# Nanobody mutations against an ABM domain-containing protein

The target was an ABM domain-containing protein from the Sinorhizobium/Ensifer group of bacteria. Its binding site was a largely helical surface bordered by strands and a loop.

Target sequence: MSEIERAASQPLYRVNKFAVPPEARDEFLDLVAKTFAVVRSQEGYVREWILEQNAGPGVFNFVTMIEFASEEVAPRIVSALAALDRELRLDREAMMGRLNIRTDFGSYKRLESLV

Starting nanobody (VHH) sequence: QVQLQESGGGLVQPGGSLRLSCAASGFTVRKYLMNWVRQAPGEGREWVSSIYDGSGSTYYADSVKGRFTIARDNVKNTLYLLMDSLKSDDTAVYYCARSRIDWSRFKLIYDSWGQGTQVTVSS

Computed backbone of the complex, before any changes:
């Protein structure tokens, strides 16, 4: 009983990488701020990292990472973001295309055996 | 063949209660992420509640939290939405939907829908 419940509560990480042209920076960061305001308000949010590249040849100059308590909160989070997008009349894929922003989005779990 | 059929909608006064049912056939509700989604006149579809296939954990939109309860009856293969303290803002067509998460896009993909049942909250 309790082991099954604990397995269902493993943290989930969303890591999103962006290659944002200089002229798109302000509009992009405005969207990031609005997006994270919604995410932070949701039950199951744990913490975030919003990182800007300071050096190096890497393609992506922005990375966001969000830790959620478990994958089971995902329906609530994705629905809340869809509601934000409806309010803003926003198609995120179309916006990224218009602004020439490259993206690489992924979901991750922590590797327990290395700690 | 996968089928979902909602029932239990109707006209109710503010503060009232209603129970929606969704009879499922062609699959086992316990094995899927099941949802209630609503659409108010002139609006897009709004996710209301989900029950997770693994633990059976339940999740709610902020607008309905504390007032609505999602439940399932695995013997009858039926999903329920128990609605209390209804407000005029709850007026909508309510859909039962089966879904999965598209982890690449971080979105719910609804792969089966019922026909919907109308809920009207009016004084």
């Amino acid at each position: 009983m309790s082991e099954i419940e604990r397995a269902a509560s493993q943290p989930l990480y969303r890591v999103n990488k962006f290659a944002v042209p200089p002229e798109a920076r302000d509009e992009f960061l405005d969207l990031v701020a609005k997006t994270f305001a919604v995410v932070r308000s949701q039950e199951g949010y744990v913490r975030e990292w919003i990182l800007e590249q300071n050096a190096g040849p890497g393609v992506f100059n922005f990375v966001t990472m969000i830790e959620f308590a478990s994958e089971e909160v995902a329906p609530r989070i994705v629905s809340a973001l869809a509601a934000l997008d409806r309010e803003l009349r926003l198609d995120r894929e179309a916006m990224m295309g218009r602004l020439n922003i490259r993206t690489d989005f992924g979901s991750y779990k922590r590797l327990e055996s290395l700690v | 063949q996968v089928q979902l059929q909602e029932s239990g909608g109707g006209l109710v006064q503010p503060g009232g209660s209603l129970r929606l049912s969704c009879a499922a056939s062609g699959f086992t509700v316990r094995k899927y992420l099941m949802n209630w989604v609503r659409q108010a006149p002139g609006e897009g579809r709004e996710w209301v509640s989900s029950i997770y296939d693994g633990s059976g954990s339940t999740y709610y939109a902020d607008s309905v939290k504390g007032r609505f309860t999602i439940a399932r009856d695995n013997v009858k293969n039926t999903l329920y939405l128990l609605m209390d303290s209804l407000k005029s803002d709850d007026t909508a067509v309510y859909y039962c939907a089966r879904s999965r998460i598209d982890w690449s896009r971080f979105k719910l993909i609804y792969d089966s829908w019922g026909q919907g049942t109308q809920v009207t909250v009016s004084s």

Residues are numbered sequentially along each chain, not by an antibody scheme. Every structure and outcome here came from computation rather than an assay.

The site centred on the target's helical stretch from Glu71 to Ser79, which offered acidic side chains at one end and nonpolar surface at Ala74, Pro75, Ile77 and Val78. In the starting design, the binder's CDR2 lay against Glu72, while CDR3 reached across the helix to the target's strand residues Leu12 and Arg14. Each candidate was compared with the parent sequence, the best design up to that point.

## Arg30Ser

With Arg30Ser, the nanobody was expected to bind about as well as before, and the parent sequence stayed. Neither side chain at this CDR1 position made lasting contact with the target, so the arginine's charge probably contributed little.

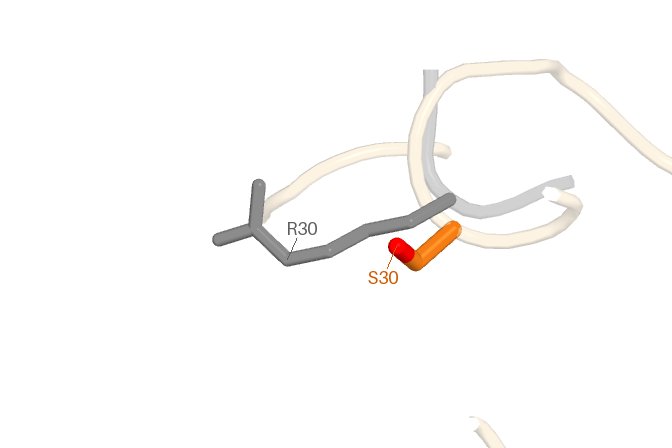
Arg30Ser is shown with the old side chain gray and the new one orange; target residues, blue in close-ups, are too distant to appear here. In every panel, a dashed line is a polar contact in that particular model; some don't hold up in repeat predictions, and the text doesn't count them.

## Ile101Val, Ser104Val and Lys107Ser

Combining Ile101Val, Ser104Val and Lys107Ser in CDR3 left predicted binding essentially unchanged, and none was kept. Ile101 had rested on the target's Pro75, whereas the shorter valine met neighbouring Ala74, preserving a nonpolar contact. Before and after, position 104 only grazed the target's Arg14 and Phe105, as position 107 did Val78.

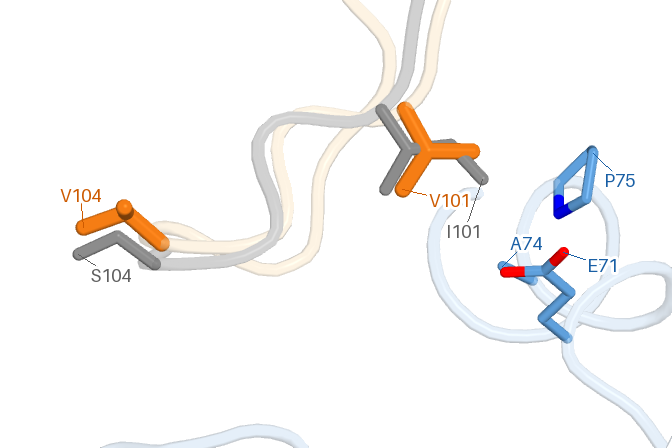
Ile101Val and Ser104Val are shown with the target's Glu71, Ala74 and Pro75.

## Tyr52Phe

The Tyr52Phe candidate was expected to be neither a stronger nor a weaker binder and was set aside. This CDR2 tyrosine had lain against the target's Glu72 and Pro75, and phenylalanine kept only the Glu72 contact. The hydroxyl seemed dispensable in this parent sequence.

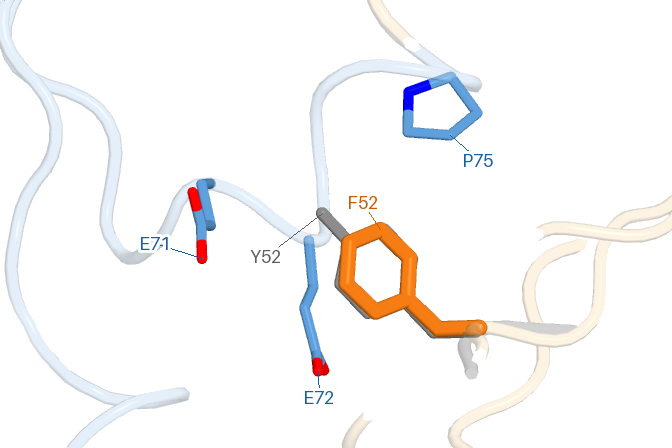
Tyr52Phe appears beside the target's Glu71, Glu72 and Pro75.

## Tyr52His, Ser55Thr and Trp103Arg

Together, Tyr52His, Ser55Thr and Trp103Arg were expected to give a weaker binder and were dropped. In the parent sequence, Tyr52 touched the target's Glu72 and Pro75, and Ser55 hydrogen-bonded to Glu72. Trp103 in CDR3 nestled against the target's Leu12, Glu71, Ala74 and Ser107, with a backbone hydrogen bond to Arg14.

The candidate could not be placed reliably, so its contacts were unknown. Replacing a broad ring with a flexible cation in a partly nonpolar patch was a plausible cause, though this candidate did not isolate it.

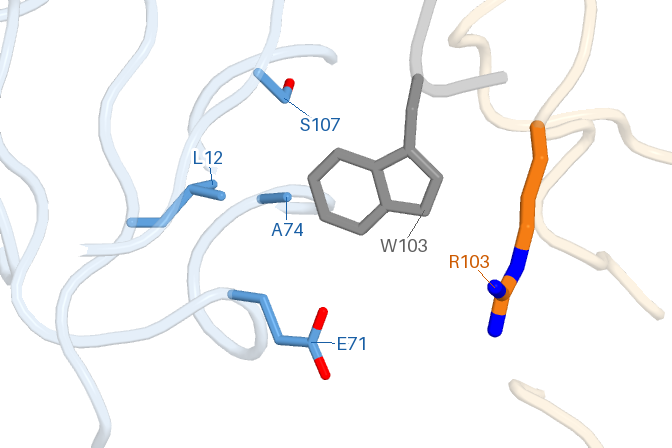
Trp103Arg is laid onto the parent sequence's pose, among the target's Leu12, Glu71, Ala74 and Ser107.

## Phe106Leu

A weaker binder was expected from Phe106Leu, which was not retained. The CDR3 phenylalanine had spanned helix and strand, touching the target's Ala74, Ile77, Val78 and Arg14. With leucine, no dependable binding arrangement emerged. Since leucine is also hydrophobic, the ring's size or flat shape probably mattered.

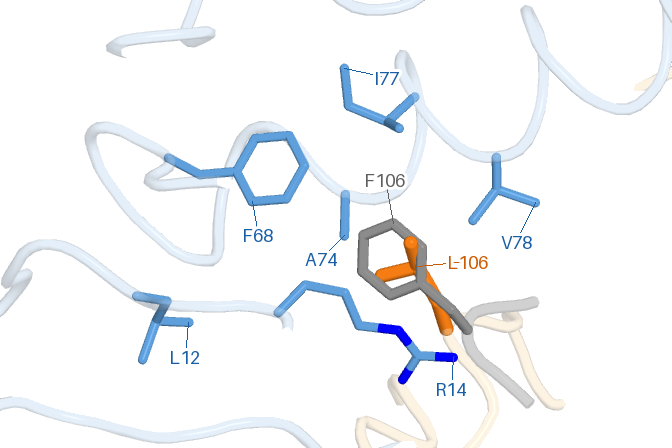
Phe106Leu is shown with the target's Leu12, Arg14, Phe68, Ala74, Ile77 and Val78.

## Tyr52Arg, Ser57Tyr and Tyr59Arg

The candidate carrying Tyr52Arg, Ser57Tyr and Tyr59Arg was expected to be a far weaker binder and was discarded. The original CDR2 residues had converged on the target's Glu72: Tyr52 leaned on it, Ser57 hydrogen-bonded to it, and Tyr59 bonded to its backbone while also touching Val73.

The new complex was too uncertain to interpret. Arginines might seem suited to an acidic patch, but changing so many neighbours at once may have spoiled the fit.

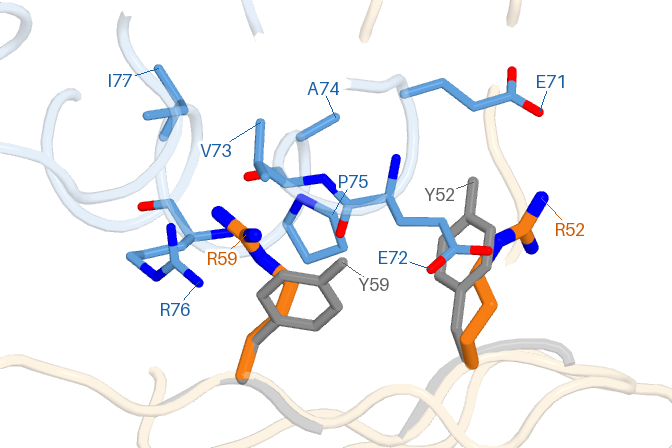
Tyr59Arg and Tyr52Arg are overlaid on the parent sequence's pose, beside target residues Glu71 through Ile77.

## Ser55Thr

On its own, Ser55Thr was expected to give a comparable binder, so the parent sequence stood. Threonine also carries a hydroxyl, and it preserved serine's hydrogen bond to the target's Glu72. That made it an unlikely sole cause of the loss in the earlier combination.

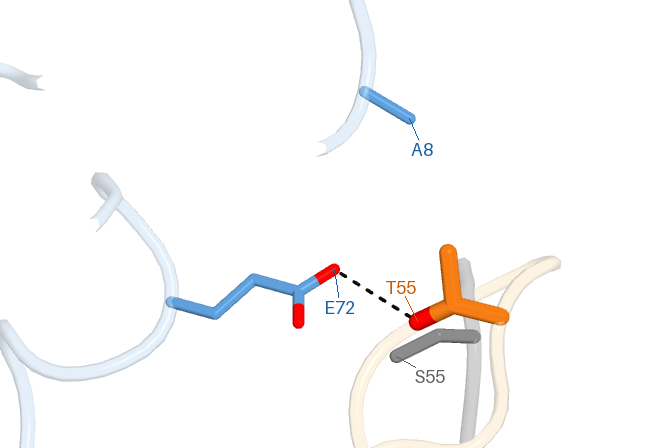
Ser55Thr is drawn with the target's Ala8 and Glu72.

## Tyr52Arg

Tyr52Arg alone made no appreciable difference to predicted binding and was not adopted. Arginine lay against the target's Glu72 without forming a salt bridge. It gave up tyrosine's contact with Pro75, which the binder's Tyr59 picked up. The earlier large loss therefore seemed to require Ser57Tyr, Tyr59Arg or an interaction among the mutations.

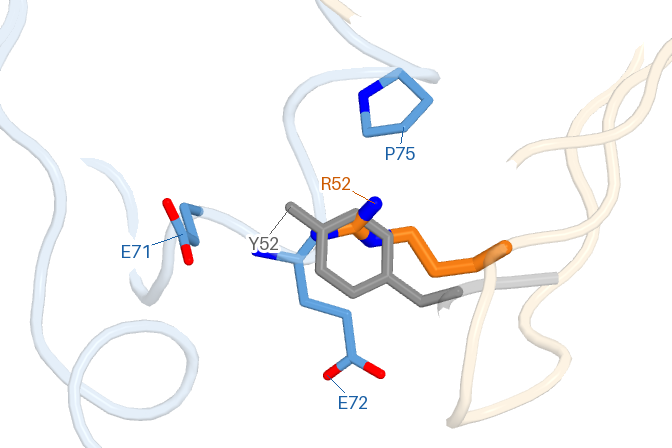
Tyr52Arg is shown near the target's Glu71, Glu72 and Pro75.

## Ser50Met

The Ser50Met candidate was expected to match the parent sequence as a binder and went no further. Serine, at the start of CDR2, had only brushed the target's Pro75. Methionine settled against it, but the binder's Leu33 lost its own contact there, suggesting an exchange with no net benefit.

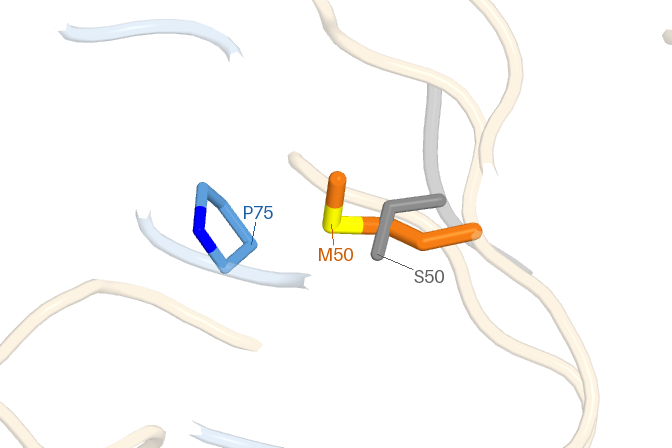
Ser50Met appears next to the target's Pro75.

## Ser104Arg

Ser104Arg was expected to make a stronger binder, and it entered the parent sequence. Like serine, arginine at this CDR3 position merely skimmed the target's Arg14 and Phe105. The contacts did not explain the gain.

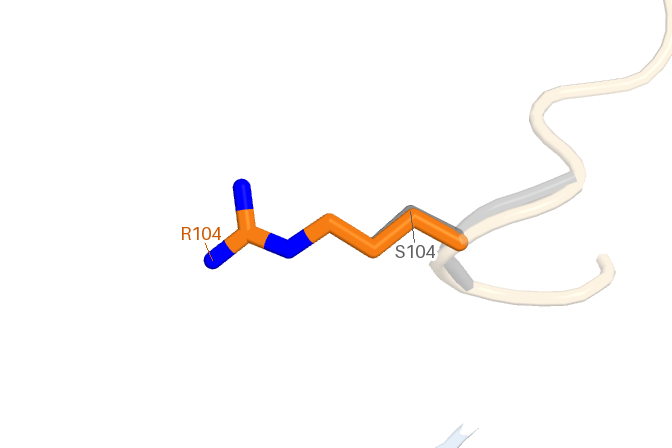
Ser104Arg is shown with no target residue near enough to draw.

## Tyr59Asn

A stronger binder was expected from Tyr59Asn, which was carried forward alongside Arg104. Asparagine retained the hydrogen bond to the target's Glu72 backbone. It surrendered the ring's packing against Glu72 and Val73, but lay against the target's Arg76 and hydrogen-bonded to it. The binder's Ser57 also gained packing against Glu72. An amide can both donate and accept hydrogen bonds, which probably suited a position between backbone and arginine.

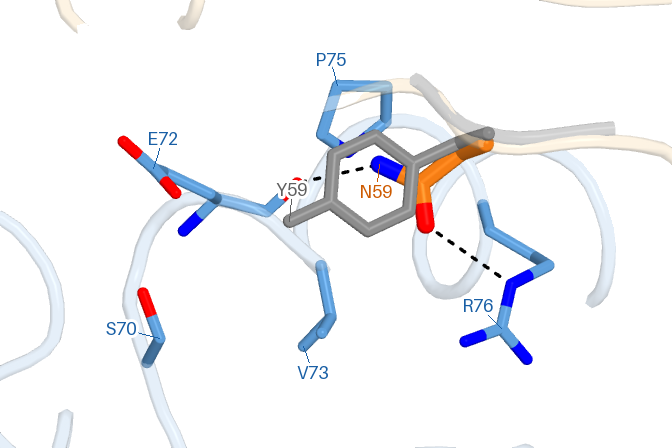
Tyr59Asn is shown with the target's Ser70, Glu72, Val73, Pro75 and Arg76.

## Ile101Gln

With Ile101Gln, the nanobody was expected to be a much weaker binder, so isoleucine stayed. Its contact with the target's Pro75 gave way to a complex with no trustworthy orientation. Valine had been tolerated here within a combination, suggesting that glutamine's polarity or length was unsuited to the proline's nonpolar ring.

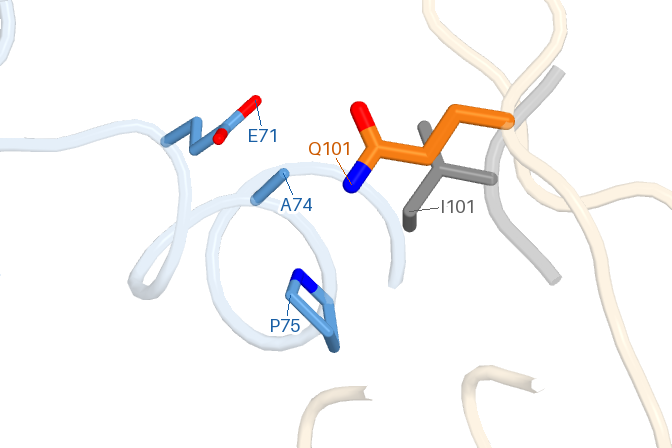
Ile101Gln appears with the target's Glu71, Ala74 and Pro75.

## Trp103Thr

Trp103Thr was expected to yield a far weaker binder and was rejected. Tryptophan had covered the target's Leu12, Glu71 and Ala74 and made its backbone hydrogen bond to Arg14. The candidate's placement was uncertain, but threonine was probably too small to span that surface. This single mutation reinforced the suspicion about Trp103Arg.

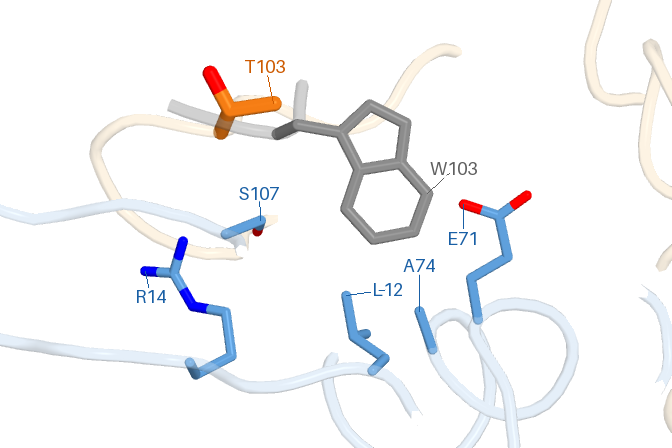
Trp103Thr is drawn among the target's Leu12, Arg14, Glu71, Ala74 and Ser107.

## Ser55Tyr

The Ser55Tyr candidate was expected to be a weaker binder and was not kept. Serine's hydrogen bond to the target's Glu72 disappeared, and tyrosine found no persistent contact in return. Given that threonine had been tolerated, the position seemed to need its hydroxyl close to the backbone.

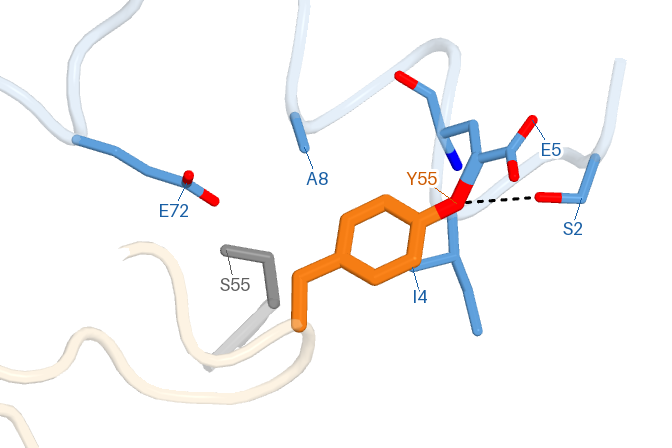
Ser55Tyr is shown with the target's Ser2, Ile4, Glu5, Ala8 and Glu72.

## Ile101Asn

A much weaker binder was expected from Ile101Asn, leaving the parent sequence unchanged. Asparagine lost the contact with the target's Pro75 and scarcely reached Glu71 and Ala74, while the binder's Trp103 lost its packing against Glu71. Because asparagine is shorter than glutamine, polarity looked like their shared problem.

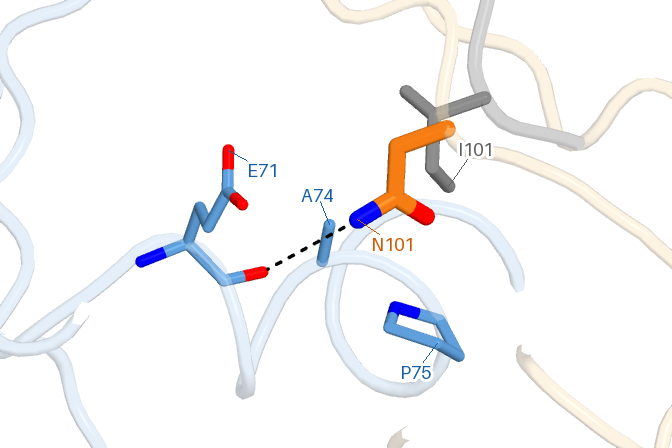
Ile101Asn appears beside the target's Glu71, Ala74 and Pro75.

## Gly54Lys

Gly54Lys was expected to produce a stronger binder and joined Asn59 and Arg104 in the parent sequence. Glycine had made no consistent target contact, whereas lysine reached from CDR2 to form a salt bridge with the target's Glu71. The charge pairing plausibly outweighed the accompanying loss of contact between the binder's Ile101 and the target's Pro75.

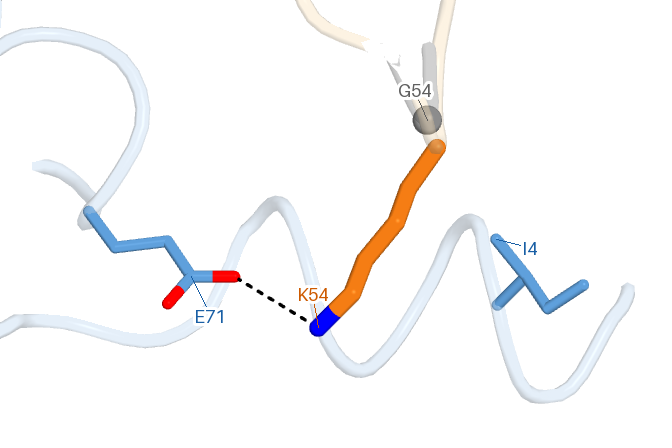
Gly54Lys is shown with the target's Ile4 and Glu71.

## Asp53Pro, Ser99Ala and Arg104Ser

The candidate combining Asp53Pro, Ser99Ala and Arg104Ser was expected to be a stronger binder. It became the parent sequence, undoing Ser104Arg. Position 53 in CDR2 and position 99 in CDR3 had no stable target contact before or after, and position 104 remained peripheral.

Elsewhere, the binder's Tyr52 and Ile101 regained contact with the target's Pro75, framework Trp47 lost it, and Lys54 lost its salt bridge to Glu71. Proline may have stiffened CDR2, or removing aspartate may have eased repulsion from the acidic patch, but no mutation could be credited individually.

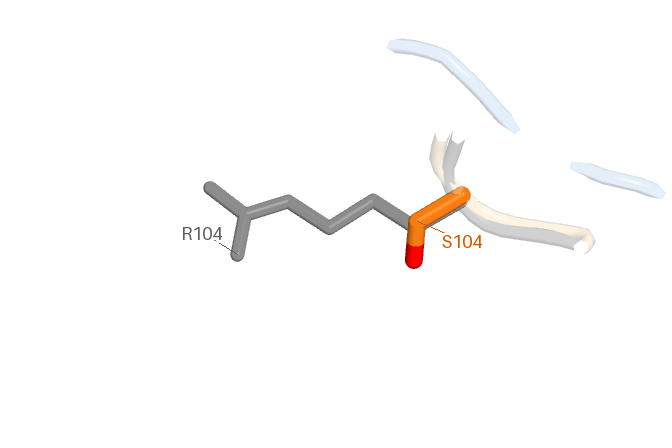
Arg104Ser is shown without target residues, none being close enough.

## Arg105Lys

With Arg105Lys, an equally strong binder was expected, and arginine remained. This CDR3 arginine had made only glancing contact with the target's Glu93, while lysine formed a salt bridge to it. Such pairings can cost about as much in lost hydration as they return, which may have applied here.

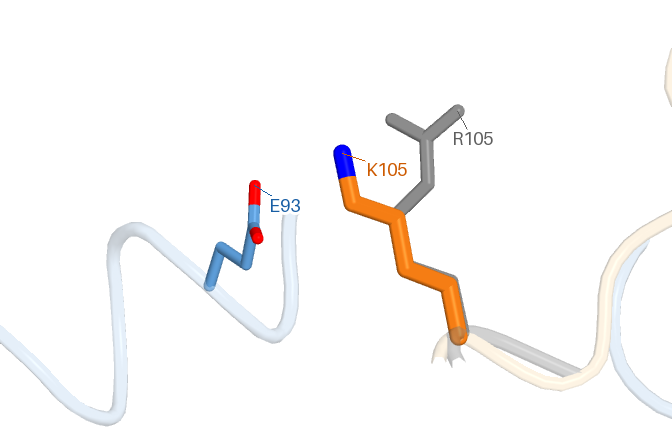
Arg105Lys appears beside the target's Glu93.

## The resulting design

The best design carried Asp53Pro, Gly54Lys, Tyr59Asn and Ser99Ala. It was expected to be a far stronger binder than the starting nanobody, although confidence in its predicted interface was moderate.

Final sequence: QVQLQESGGGLVQPGGSLRLSCAASGFTVRKYLMNWVRQAPGEGREWVSSIYPKSGSTNYADSVKGRFTIARDNVKNTLYLLMDSLKSDDTAVYYCARARIDWSRFKLIYDSWGQGTQVTVSS

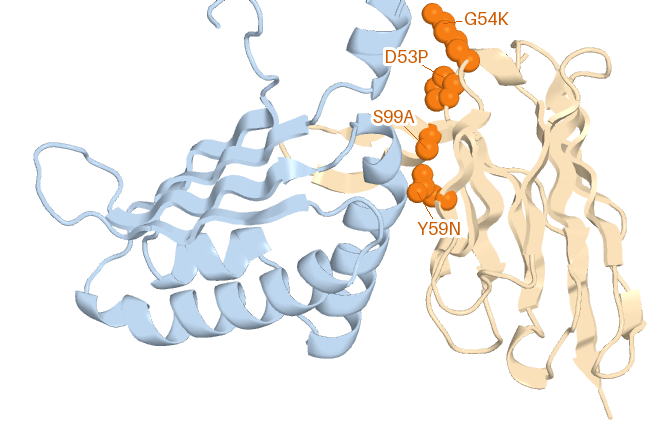
The whole final complex is shown with the target pale blue, the binder pale orange and side chains that differ from the start as orange spheres.

## What this target wanted from a binder

The predictions favored large aromatics in CDR3, with Trp103 over the target's Leu12, Glu71 and Ala74, and Phe106 against its Arg14, Ile77, Val78 and Leu81. They also favored a branched nonpolar side chain at binder position 101. In the final design, Ile101 joined the binder's Leu33, Ser50, Tyr52 and Leu108 around the target's Pro75.

In CDR2, they favored compact polar groups: a short hydroxyl side chain at 55 for the target's Glu72, and asparagine at 59 to link the Glu72 backbone with Arg76. Lysine at 54 helped near the acidic patch, though its salt bridge did not persist, and Pro53 and Ala99 were supported only as part of a combination. Binder position 52 tolerated phenylalanine or arginine. Framework Trp47 met the target's Arg76 and Ser79, and Lys65 paired with its Glu43, but neither was varied.

The predictions argued against polar amides at binder position 101, smaller nonaromatic side chains at 103 or 106, a bulky ring at 55, and placing large new side chains at 52, 57 and 59 together. They did not reward every added contact, and favored keeping the nonpolar core while refining the polar fit around it.